# Nanobody mutations at the interface with YN1551_0030

The target was UPF0284 protein YN1551_0030 from Saccharolobus islandicus.

Target sequence: MIKEYYGAETFILNKDFAYILVIGTTDVSLIPGLTIAGATPELTHFTPAADAEYVLLGKCKSINTIPVSPTGIPTPALLTRASLSFINPLKIVVNAGSRILPKIPYIDLQGEPGKDIRKQALSMEKVNNIMENSIKLGEELSNEYELIMIGESIPAGTTTAMATLLALGYDAMDKVSSASPDNPKELKRKVVEEALRNLPTDSLQRLAKVSDPVLLGVAGTSLGFKGKILLAGGTQMTAAAAIINEFDKNKLKDITIGTTKWIVEDKFADMLSLAKQVGVKVLASMLDLSISAYEGIRAYEKGYVKEGVGAGGSAIMALVRGVSNNTLVRKIDELYSELVGSNNLHI

Starting nanobody sequence: QVQLVETGGGLVQPGGSLRLSCTASGFTFSDYAMNWVRQAPGKGLEWLSGISYSGGSTSYADSVKGRFTISRDNAKNTLYLQMNSLQPDDTAVYFCAREGSYWRSDAFDYWGQGTQVTVSS

Predicted structure:
């Protein structure tokens, strides 16, 4: 049920761990053609807060609706909550720079929401705040844990990830995933090409120009942490690993990306090429959702969403502890039924 | 190459009905959730209705609930919008759109060119 790439090992994951969810927003998500489909495009900025609330509480406080799309596809936070319910780790929400703050406790990195990368994503002051405070968080976590899992929630984060990888010198054009079954590569390419004009020579200044607060928060927490790290996400985590490698060449030996099969098998992207270039190990959850009773859950098998909020990494953590595929899907269906049964019926 | 073509627009009297069609090509239609969106003169885009890839789940904006019905025929690669009790403020260009991902902001990745609906008072 778990596929290993580039020397990744599962035995290191059967330890007590903390789950760290880094949230933020970027104005890249507002670029036409990259925006959320739905009644109100500004709801895109609520997604990180709603995901964090759902993982911790099993309900959302920052939105008036359930975390299921109008066509029945749930947030990946539902998958994460289901998997973590069998482990019940300490869960820490980290605000790297979200426009909408979650209505739950969180650690604030004193960052800011990412602006349009075609101009300037973050000020150097805010980049320094995110990096310093996330490094300190990683150092503090080292006193209590030998293992952490780090997830992310940031809409349009694959576009900023591609820009970040290219800005650091990796061959990343057209290799990042999309949450849609077809990847809108032409628009992403145009946005990224414009963002890469006139890059500064300093690496941190490049990141201020074209990255996002979540990539920096994930990287800084990892740089400060002295144990083993599971970066729970998709192609965005190859960008985080690239940032980590830029500032500590020896850190990646303690880092593994934990992702989903839908990311590694995506024929419109190449996450494994990115991981190889960066030099980071990969584990993929082979969780099979085709046996779900719900069309909205089975949509993941068609390439919808693919990853987010630590869905792949949390499934890996449950699987290594002996939780079966059938048990995970039954829990996923139970949580989904609770959401749609409580709010979906209207005469 | 992905294509979505809307038909069935036109001029209709208040209280009248129209049925819009959207014919899809260049992709596996039955793998995608589909949506209707409109744009009234001088206004922004307004989402109207969505339907799951199988047709098993539908949803509607409050402004059209009870008057509009979304449906699909996967054998014909066609999306439909039945519009009843039309009023002058329903005058707009109507687009069908292929859904990407609602939660990750890869939302509607392909749009048709639209069809004009005019409700004259």
């Amino acid at each position: 049920m778990i596929k290993e790439y580039y020397g990744a090992e599962t035995f290191i994951l059967n330890k007590d761990f903390a789950y760290i969810l880094v949230i933020g927003t970027t104005d890249v998500s507002l670029i036409p053609g990259l925006t959320i489909a739905g009644a109100t495009p500004e709801l895109t900025h609520f997604t990180p807060a709603a995901d964090a609330e759902y993982v911790l509480l099993g309900k959302c406080k920052s939105i008036n609706t359930i975390p299921v799309s109008p066509t029945g596809i749930p947030t990946p936070a539902l998958l994460t909550r289901a998997s973590l319910s069998f482990i019940n780790p300490l869960k820490i929400v980290v605000n790297a720079g979200s426009r909408i703050l979650p209505k739950i406790p969180y650690i604030d990195l004193q960052g800011e929401p990412g602006k349009d990368i075609r101009k300037q994503a973050l000020s150097m002051e805010k980049v320094n705040n995110i990096m310093e405070n996330s490094i300190k968080l990683g150092e503090e976590l080292s006193n209590e844990y030998e293992l952490i899992m780090i997830g992310e929630s940031i809409p349009a984060g694959t576009t900023t990830a591609m820009a970040t990888l290219l800005a650091l010198g990796y061959d990343a054009m057209d290799k990042v995933s999309s949450a849609s079954p077809d990847n809108p590569k032409e628009l992403k390419r145009k946005v990224v090409e414009e963002a890469l004009r006139n890059l500064p020579t300093d690496s941190l200044q490049r990141l201020a120009k074209v990255s996002d607060p979540v990539l920096l928060g994930v990287a800084g927490t990892s740089l400060g942490f002295k144990g083993k790290i599971l970066l729970a996400g998709g192609t965005q985590m190859t960008a985080a690993a690239a940032i980590i490698n830029e500032f500590d060449k020896n850190k990646l030996k303690d880092i593994t990306i934990g992702t989903t099969k839908w990311i590694v098998e995506d024929k419109f992207a190449d996450m494994l090429s990115l991981a190889k270039q960066v030099g980071v190990k990969v584990l993929a959850s082979m969780l099979d959702l085709s046996i779900s009773a719900y069309e909205g859950i089975r949509a993941y098998e068609k390439g919808y969403v693919k990853e987010g909020v630590g869905a792949g990494g949390s499934a890996i953590m449950a699987l290594v502890r002996g939780v079966s595929n059938n048990t995970l899907v039954r829990k996923i269906d139970e949580l989904y039924s609770e959401l749609v049964g409580s709010n979906n019926l209207h005469i | 190459q992905v294509q979505l073509v809307e038909t069935g627009g036109g001029l209709v009297q208040p209280g009248g009905s129209l049925r819009l069609s959207c014919t899809a090509s260049g992709f596996t239609f039955s793998d995608y959730a589909m949506n209707w969106v409109r744009q009234a003169p001088g206004k922004g885009l307004e989402w109207l209705s969505g339907i799951s890839y199988s047709g098993g789940s539908t949803s509607y904006a409050d402004s059209v609930k009870g008057r509009f019905t979304i449906s699909r025929d996967n054998a014909k690669n066609t999306l439909y919008l039945q519009m009843n009790s039309l009023q002058p403020d329903d005058t707009a260009v109507y687009f069908c759109a292929r859904e990407g991902s609602y939660w990750r902001s890869d939302a509607f990745d392909y749009w048709g060119q639209g069809t004009q609906v005019t409700v004259s008072s």

Every structure and binding outcome came from computation rather than measurement.

## Design 1: Gly100 to Ser, Ser101 to Gly, Ser105 to Asp, Asp106 to Ser

These four mutations in the binder's CDR3 loop enhanced predicted binding over the starting nanobody. Ser106 gave up the aspartate's hydrogen bonds to target Ser178 and Ala179, while positions 101 and 105 lost packing. Elsewhere, binder Ser52 and Ser57 gained contacts with target Glu295. The contacts did not clearly explain the gain. This design became the baseline.

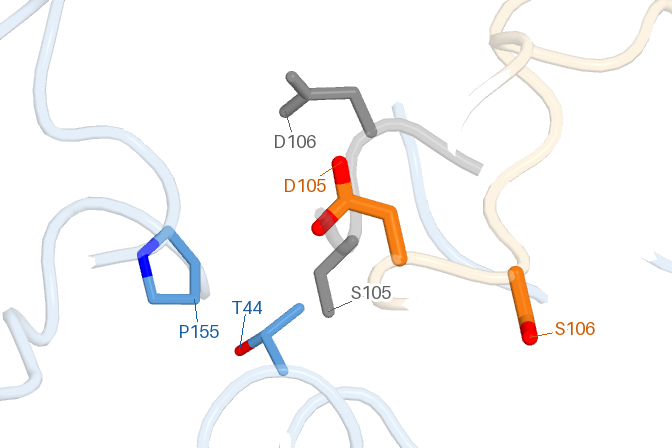
Ser105 to Asp and Asp106 to Ser near target Thr44 and Pro155, with old side chains overlaid in gray, new ones in orange and target residues in blue. These views use one predicted model apiece and draw its polar contacts as dashes; a bond that most other predictions lack is treated as absent in the text.

## Design 2: Phe27 to Gly, Ser106 to Leu, Phe108 to Leu

Predicted affinity declined from the baseline with these mutations, and no reliable pose emerged. Both binder phenylalanines had only grazed the target, so their rings may instead have supported the nanobody's own loops.

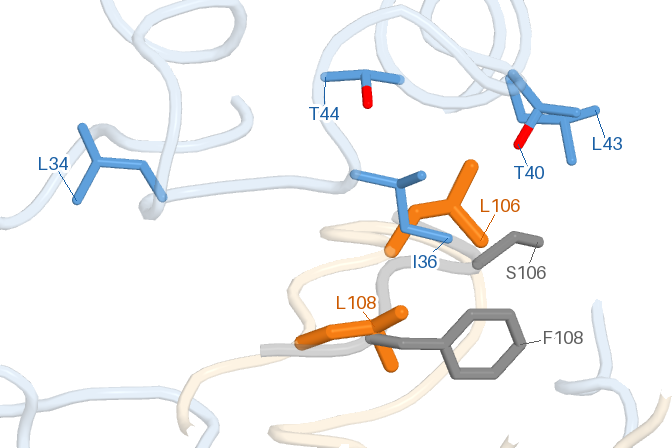
Ser106 to Leu and Phe108 to Leu, with target Ile36, Thr40 and Leu43.

## Design 3: Gly50 to Arg, Gly101 to Trp, Tyr102 to Leu, Arg104 to Val

For this variant, predicted affinity fell far below the baseline. Binder Tyr102 had packed against target Pro76, Ala179 and Val305, and binder Arg104 against target Thr47 and Pro155. Lost packing or crowding at the former glycines may have contributed, but the variant could not be placed confidently.

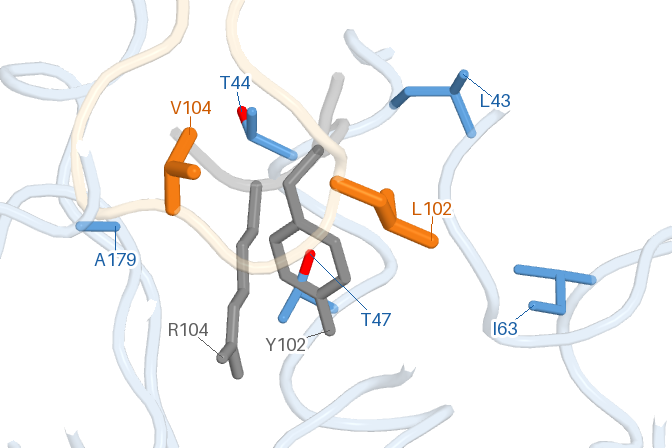
Tyr102 to Leu and Arg104 to Val, with target Thr47, Ile63 and Ala179.

## Design 4: Ser100 to Pro, Arg104 to Ser, Ala107 to Tyr

With these mutations in place, predicted binding fell. No dependable pose was available to explain why. Proline restricts the backbone and lacks an amide hydrogen, so it may have distorted CDR3.

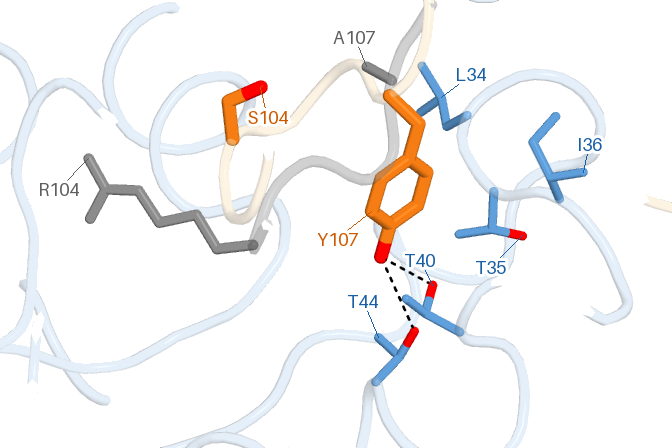
Ala107 to Tyr and Arg104 to Ser, with target Ile36, Thr40 and Thr44.

## Design 5: Arg104 to Ser, Ser106 to Thr, Ala107 to Pro

With these mutations, the binder was predicted to rank alongside the baseline, which was retained. Ser104 lost the arginine's packing against target Thr47 and Pro155, and Thr106 and Pro107 made little or no contact. A new hydrogen bond from binder Asp109 to target Ser180 may have compensated.

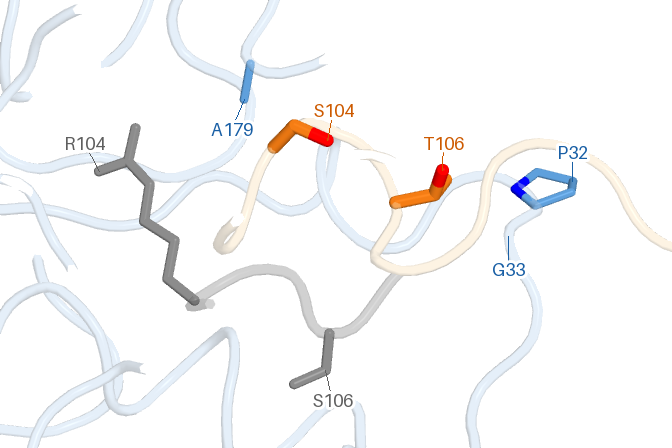
Arg104 to Ser and Ser106 to Thr, with target Pro32, Gly33 and Ala179.

## Design 6: Arg104 to Ser, Asp105 to Glu, Ser106 to Gly, Ala107 to Tyr

This variant was predicted to bind slightly more strongly and became the baseline. Ser104 hydrogen-bonded to target Thr47, and the longer Glu105 reached target Pro155 and the Ala156 backbone. Where alanine had made little contact, Tyr107 lay against target Ile36 and Leu43 and hydrogen-bonded to Thr40. Design 4 had shared Ser104 and Tyr107, which cast further suspicion on its proline without isolating it.

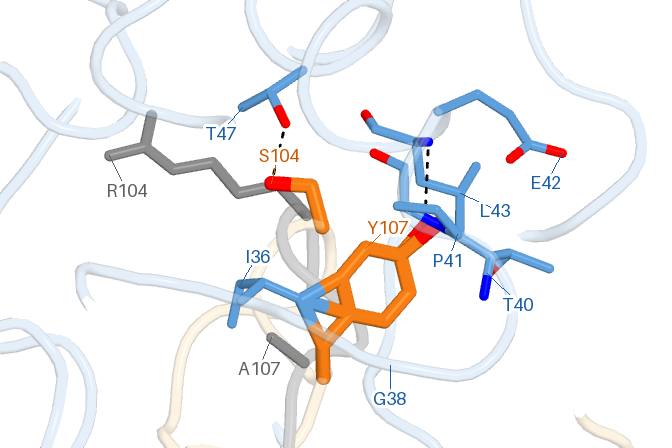
Arg104 to Ser and Ala107 to Tyr, with target Ile36, Thr40, Leu43 and Thr47.

## Design 7: Tyr102 to Phe, Glu105 to Asp, Gly106 to Ala

Examined together, these mutations slightly diminished predicted binding. Lacking a hydroxyl, Phe102 lost the hydrogen bonds to target Asp51 and Thr75, and the shorter Asp105 no longer bonded to target Ala156. The pose also shifted, and binder Arg98 lost its salt bridge to target Asp182, leaving several possible causes.

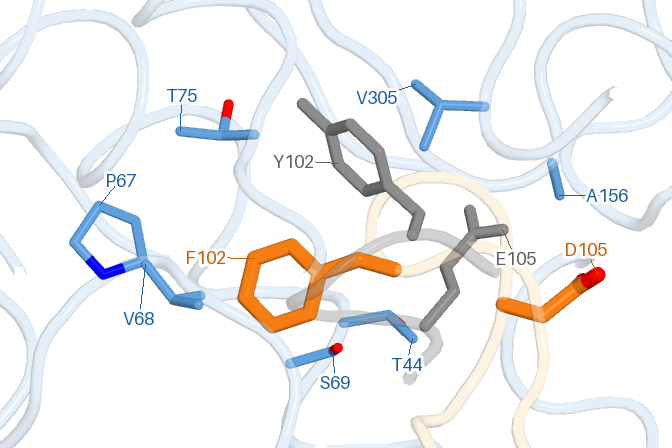
Tyr102 to Phe and Glu105 to Asp, with target Thr44, Pro67, Thr75 and Ala156.

## Design 8: Glu105 to Asp, Gly106 to Lys

This pair brought a decline in predicted affinity from the baseline. Asp105 again surrendered the contacts with target Pro155 and Ala156, while Lys106 gained packing against target Thr40. Replacing glycine may have cost the loop useful backbone freedom.

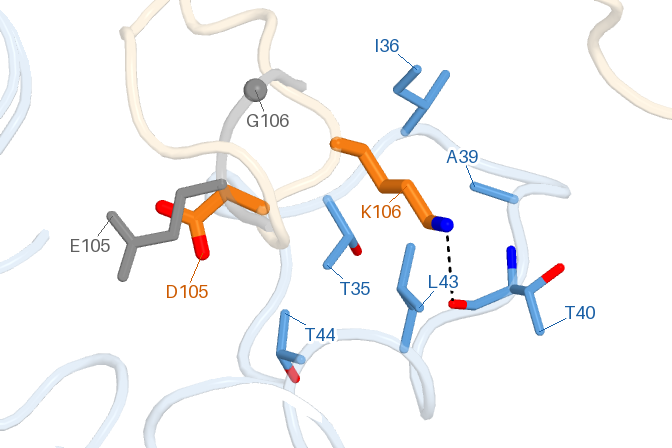
Gly106 to Lys and Glu105 to Asp, with target Ile36, Thr40 and Thr44.

## Design 9: Ser52 to Thr, Glu105 to Thr

For this variant, predicted affinity stayed level, and the baseline was kept. Thr52 preserved a hydroxyl and the hydrogen bond to target Glu295. Thr105 lost the glutamate's hold on target Pro155 and Ala156, suggesting that those contacts were dispensable or offset elsewhere. Their loss alone therefore seemed insufficient to explain designs 7 and 8.

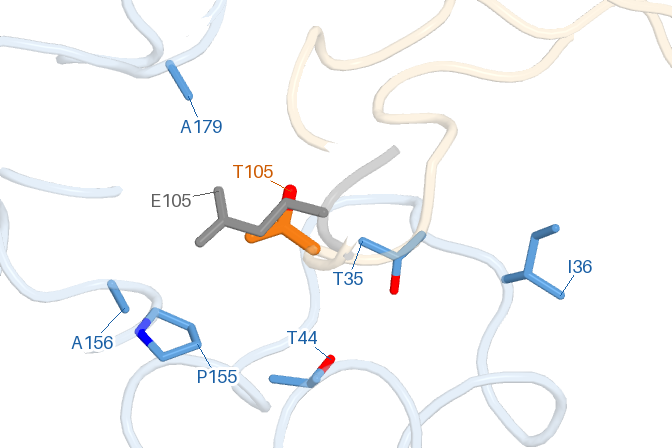
Glu105 to Thr, with target Thr44, Pro155 and Ala156.

## Design 10: Ser59 to Tyr, Tyr102 to Trp, Glu105 to Thr

With these mutations in place, predicted binding rose slightly, setting a new baseline. In CDR2, Tyr59 traded a hydrogen bond to the target Pro70 backbone for packing against Thr71 and Leu345. Trp102 still lay against target Pro76 but lost the tyrosine's hydrogen bonds, and Thr105 made only light contact. Binder Phe108 also settled against target Pro70, so added aromatic packing may have outweighed the polar losses.

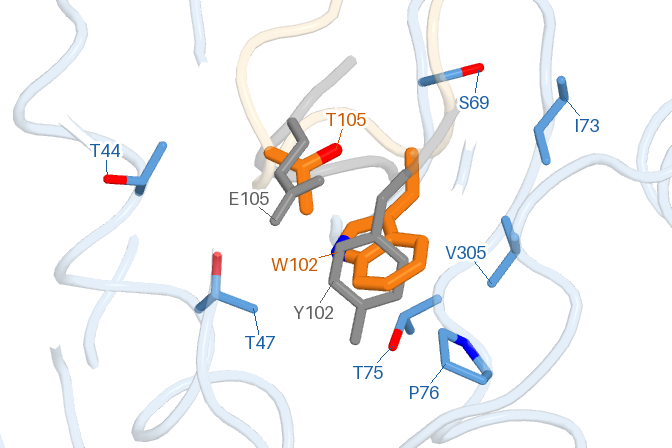
Tyr102 to Trp and Glu105 to Thr, with target Thr44, Thr47, Thr75 and Pro76.

## Design 11: Ala61 to Val, Ser100 to Thr, Gly101 to Tyr

With these mutations, the binder probably ranked below the baseline in predicted binding. Framework Val61 reached target His346, and Tyr101 met target Ala179 and Val305. However, the pose shifted, position 100 lost its backbone hydrogen bond to target Ser180, and binder Tyr32 lost its contacts with target Pro181 and Asp182. Loosening the hold on this target loop plausibly cost more than the packing added.

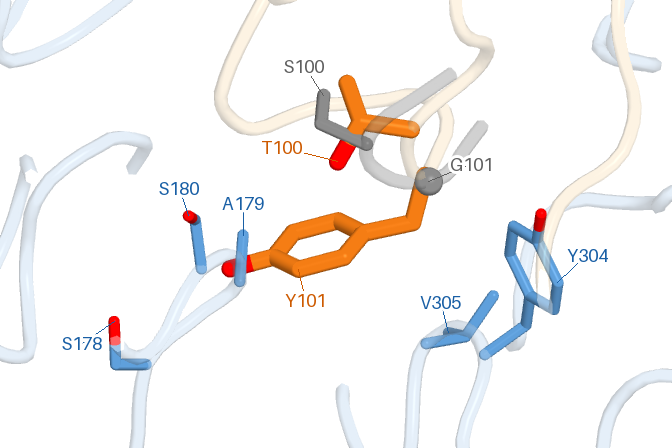
Gly101 to Tyr and Ser100 to Thr, with target Ala179, Ser180, Tyr304 and Val305.

## Design 12: Gly101 to Tyr

The Gly101 to Tyr variant was predicted to bind about as strongly as the baseline and was not adopted. Where glycine had only brushed the surface, tyrosine packed against target Pro74, Pro76, Ala179 and Val305 and hydrogen-bonded to Thr75. The extra contact brought no evident benefit. Design 11's probable decline thus seemed to involve Val61, Thr100 or their combination with Tyr101.

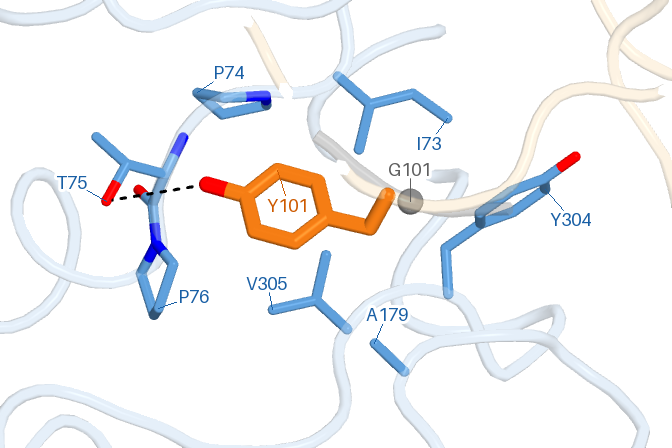
Gly101 to Tyr, with target Pro74, Thr75, Pro76, Ala179 and Val305.

## Design 13: Asp109 to Lys

Asp109 to Lys, examined alone, greatly diminished predicted binding. The aspartate, near the end of CDR3, had hydrogen-bonded to target Ser180, and the variant yielded no trustworthy pose. The longer, positively charged lysine side chain cannot accept a hydrogen bond, and it may also have unsettled the base of the loop.

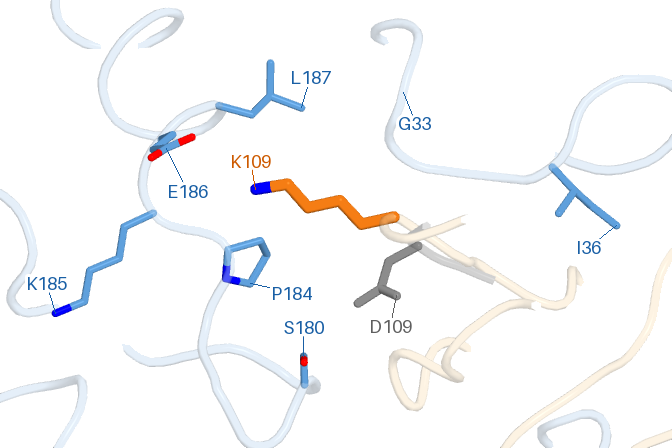
Asp109 to Lys, with target Ser180, Pro184, Lys185 and Glu186.

## Design 14: Phe27 to Tyr, Gly101 to Tyr, Trp103 to Arg

Predicted affinity declined from the baseline with this combination. Binder Trp103 had covered the nonpolar target residues Ile63, Pro67 and Val68, whereas Arg103 turned to target Thr47 and Thr75 and formed a salt bridge with Asp51. The pose shifted, and binder Asp109 lost its bond to target Ser180. Because Tyr101 alone had been neutral and position 27 remained peripheral, losing the tryptophan was the likeliest cause.

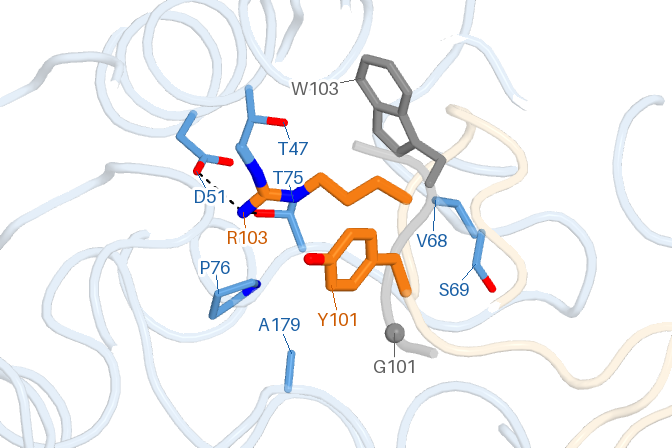
Trp103 to Arg and Gly101 to Tyr, with target Thr47, Asp51, Thr75 and Ala179.

## Retained mutations and target preferences

Design 10 was the best overall, accumulating the changes from designs 1, 6 and 10. It ranked far above the start, although its predicted interface remained weak.

Final sequence: QVQLVETGGGLVQPGGSLRLSCTASGFTFSDYAMNWVRQAPGKGLEWLSGISYSGGSTYYADSVKGRFTISRDNAKNTLYLQMNSLQPDDTAVYFCARESGWWSTGYFDYWGQGTQVTVSS

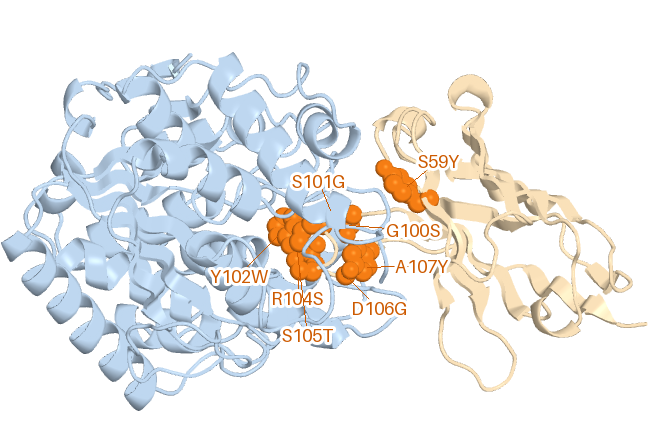
The final complex, with the target in pale blue, the binder in pale orange and side chains that differ from the start as orange spheres.

The predictions favored a binder that held the target's Ser180 to Asp182 loop through binder Tyr32, Arg98, the Ser100 backbone and Asp109, the last having the clearest support from a single mutation. Small hydroxyl side chains at binder positions 52, 54 and 57 suited target Glu295. Binder Asp31 paired with target Lys302, and binder Glu99 bonded to target Ser69 and Thr71, though neither was varied.

The favored packing came from aromatics: binder Trp103 on the target's Ile63, Pro67 and Val68 patch, with binder Trp102, Phe108 and Tyr59 on target Pro76, Pro70 and Leu345, respectively. Small residues sufficed at binder positions 101 and 104 to 106. Tyr107 arrived with a slight gain, but its contacts did not persist in the final model.

The predictions argued most clearly against lysine at binder position 109. Less certainly, because the mutations came in groups, they disfavored arginine at 103, proline or threonine at 100, and long side chains at 106.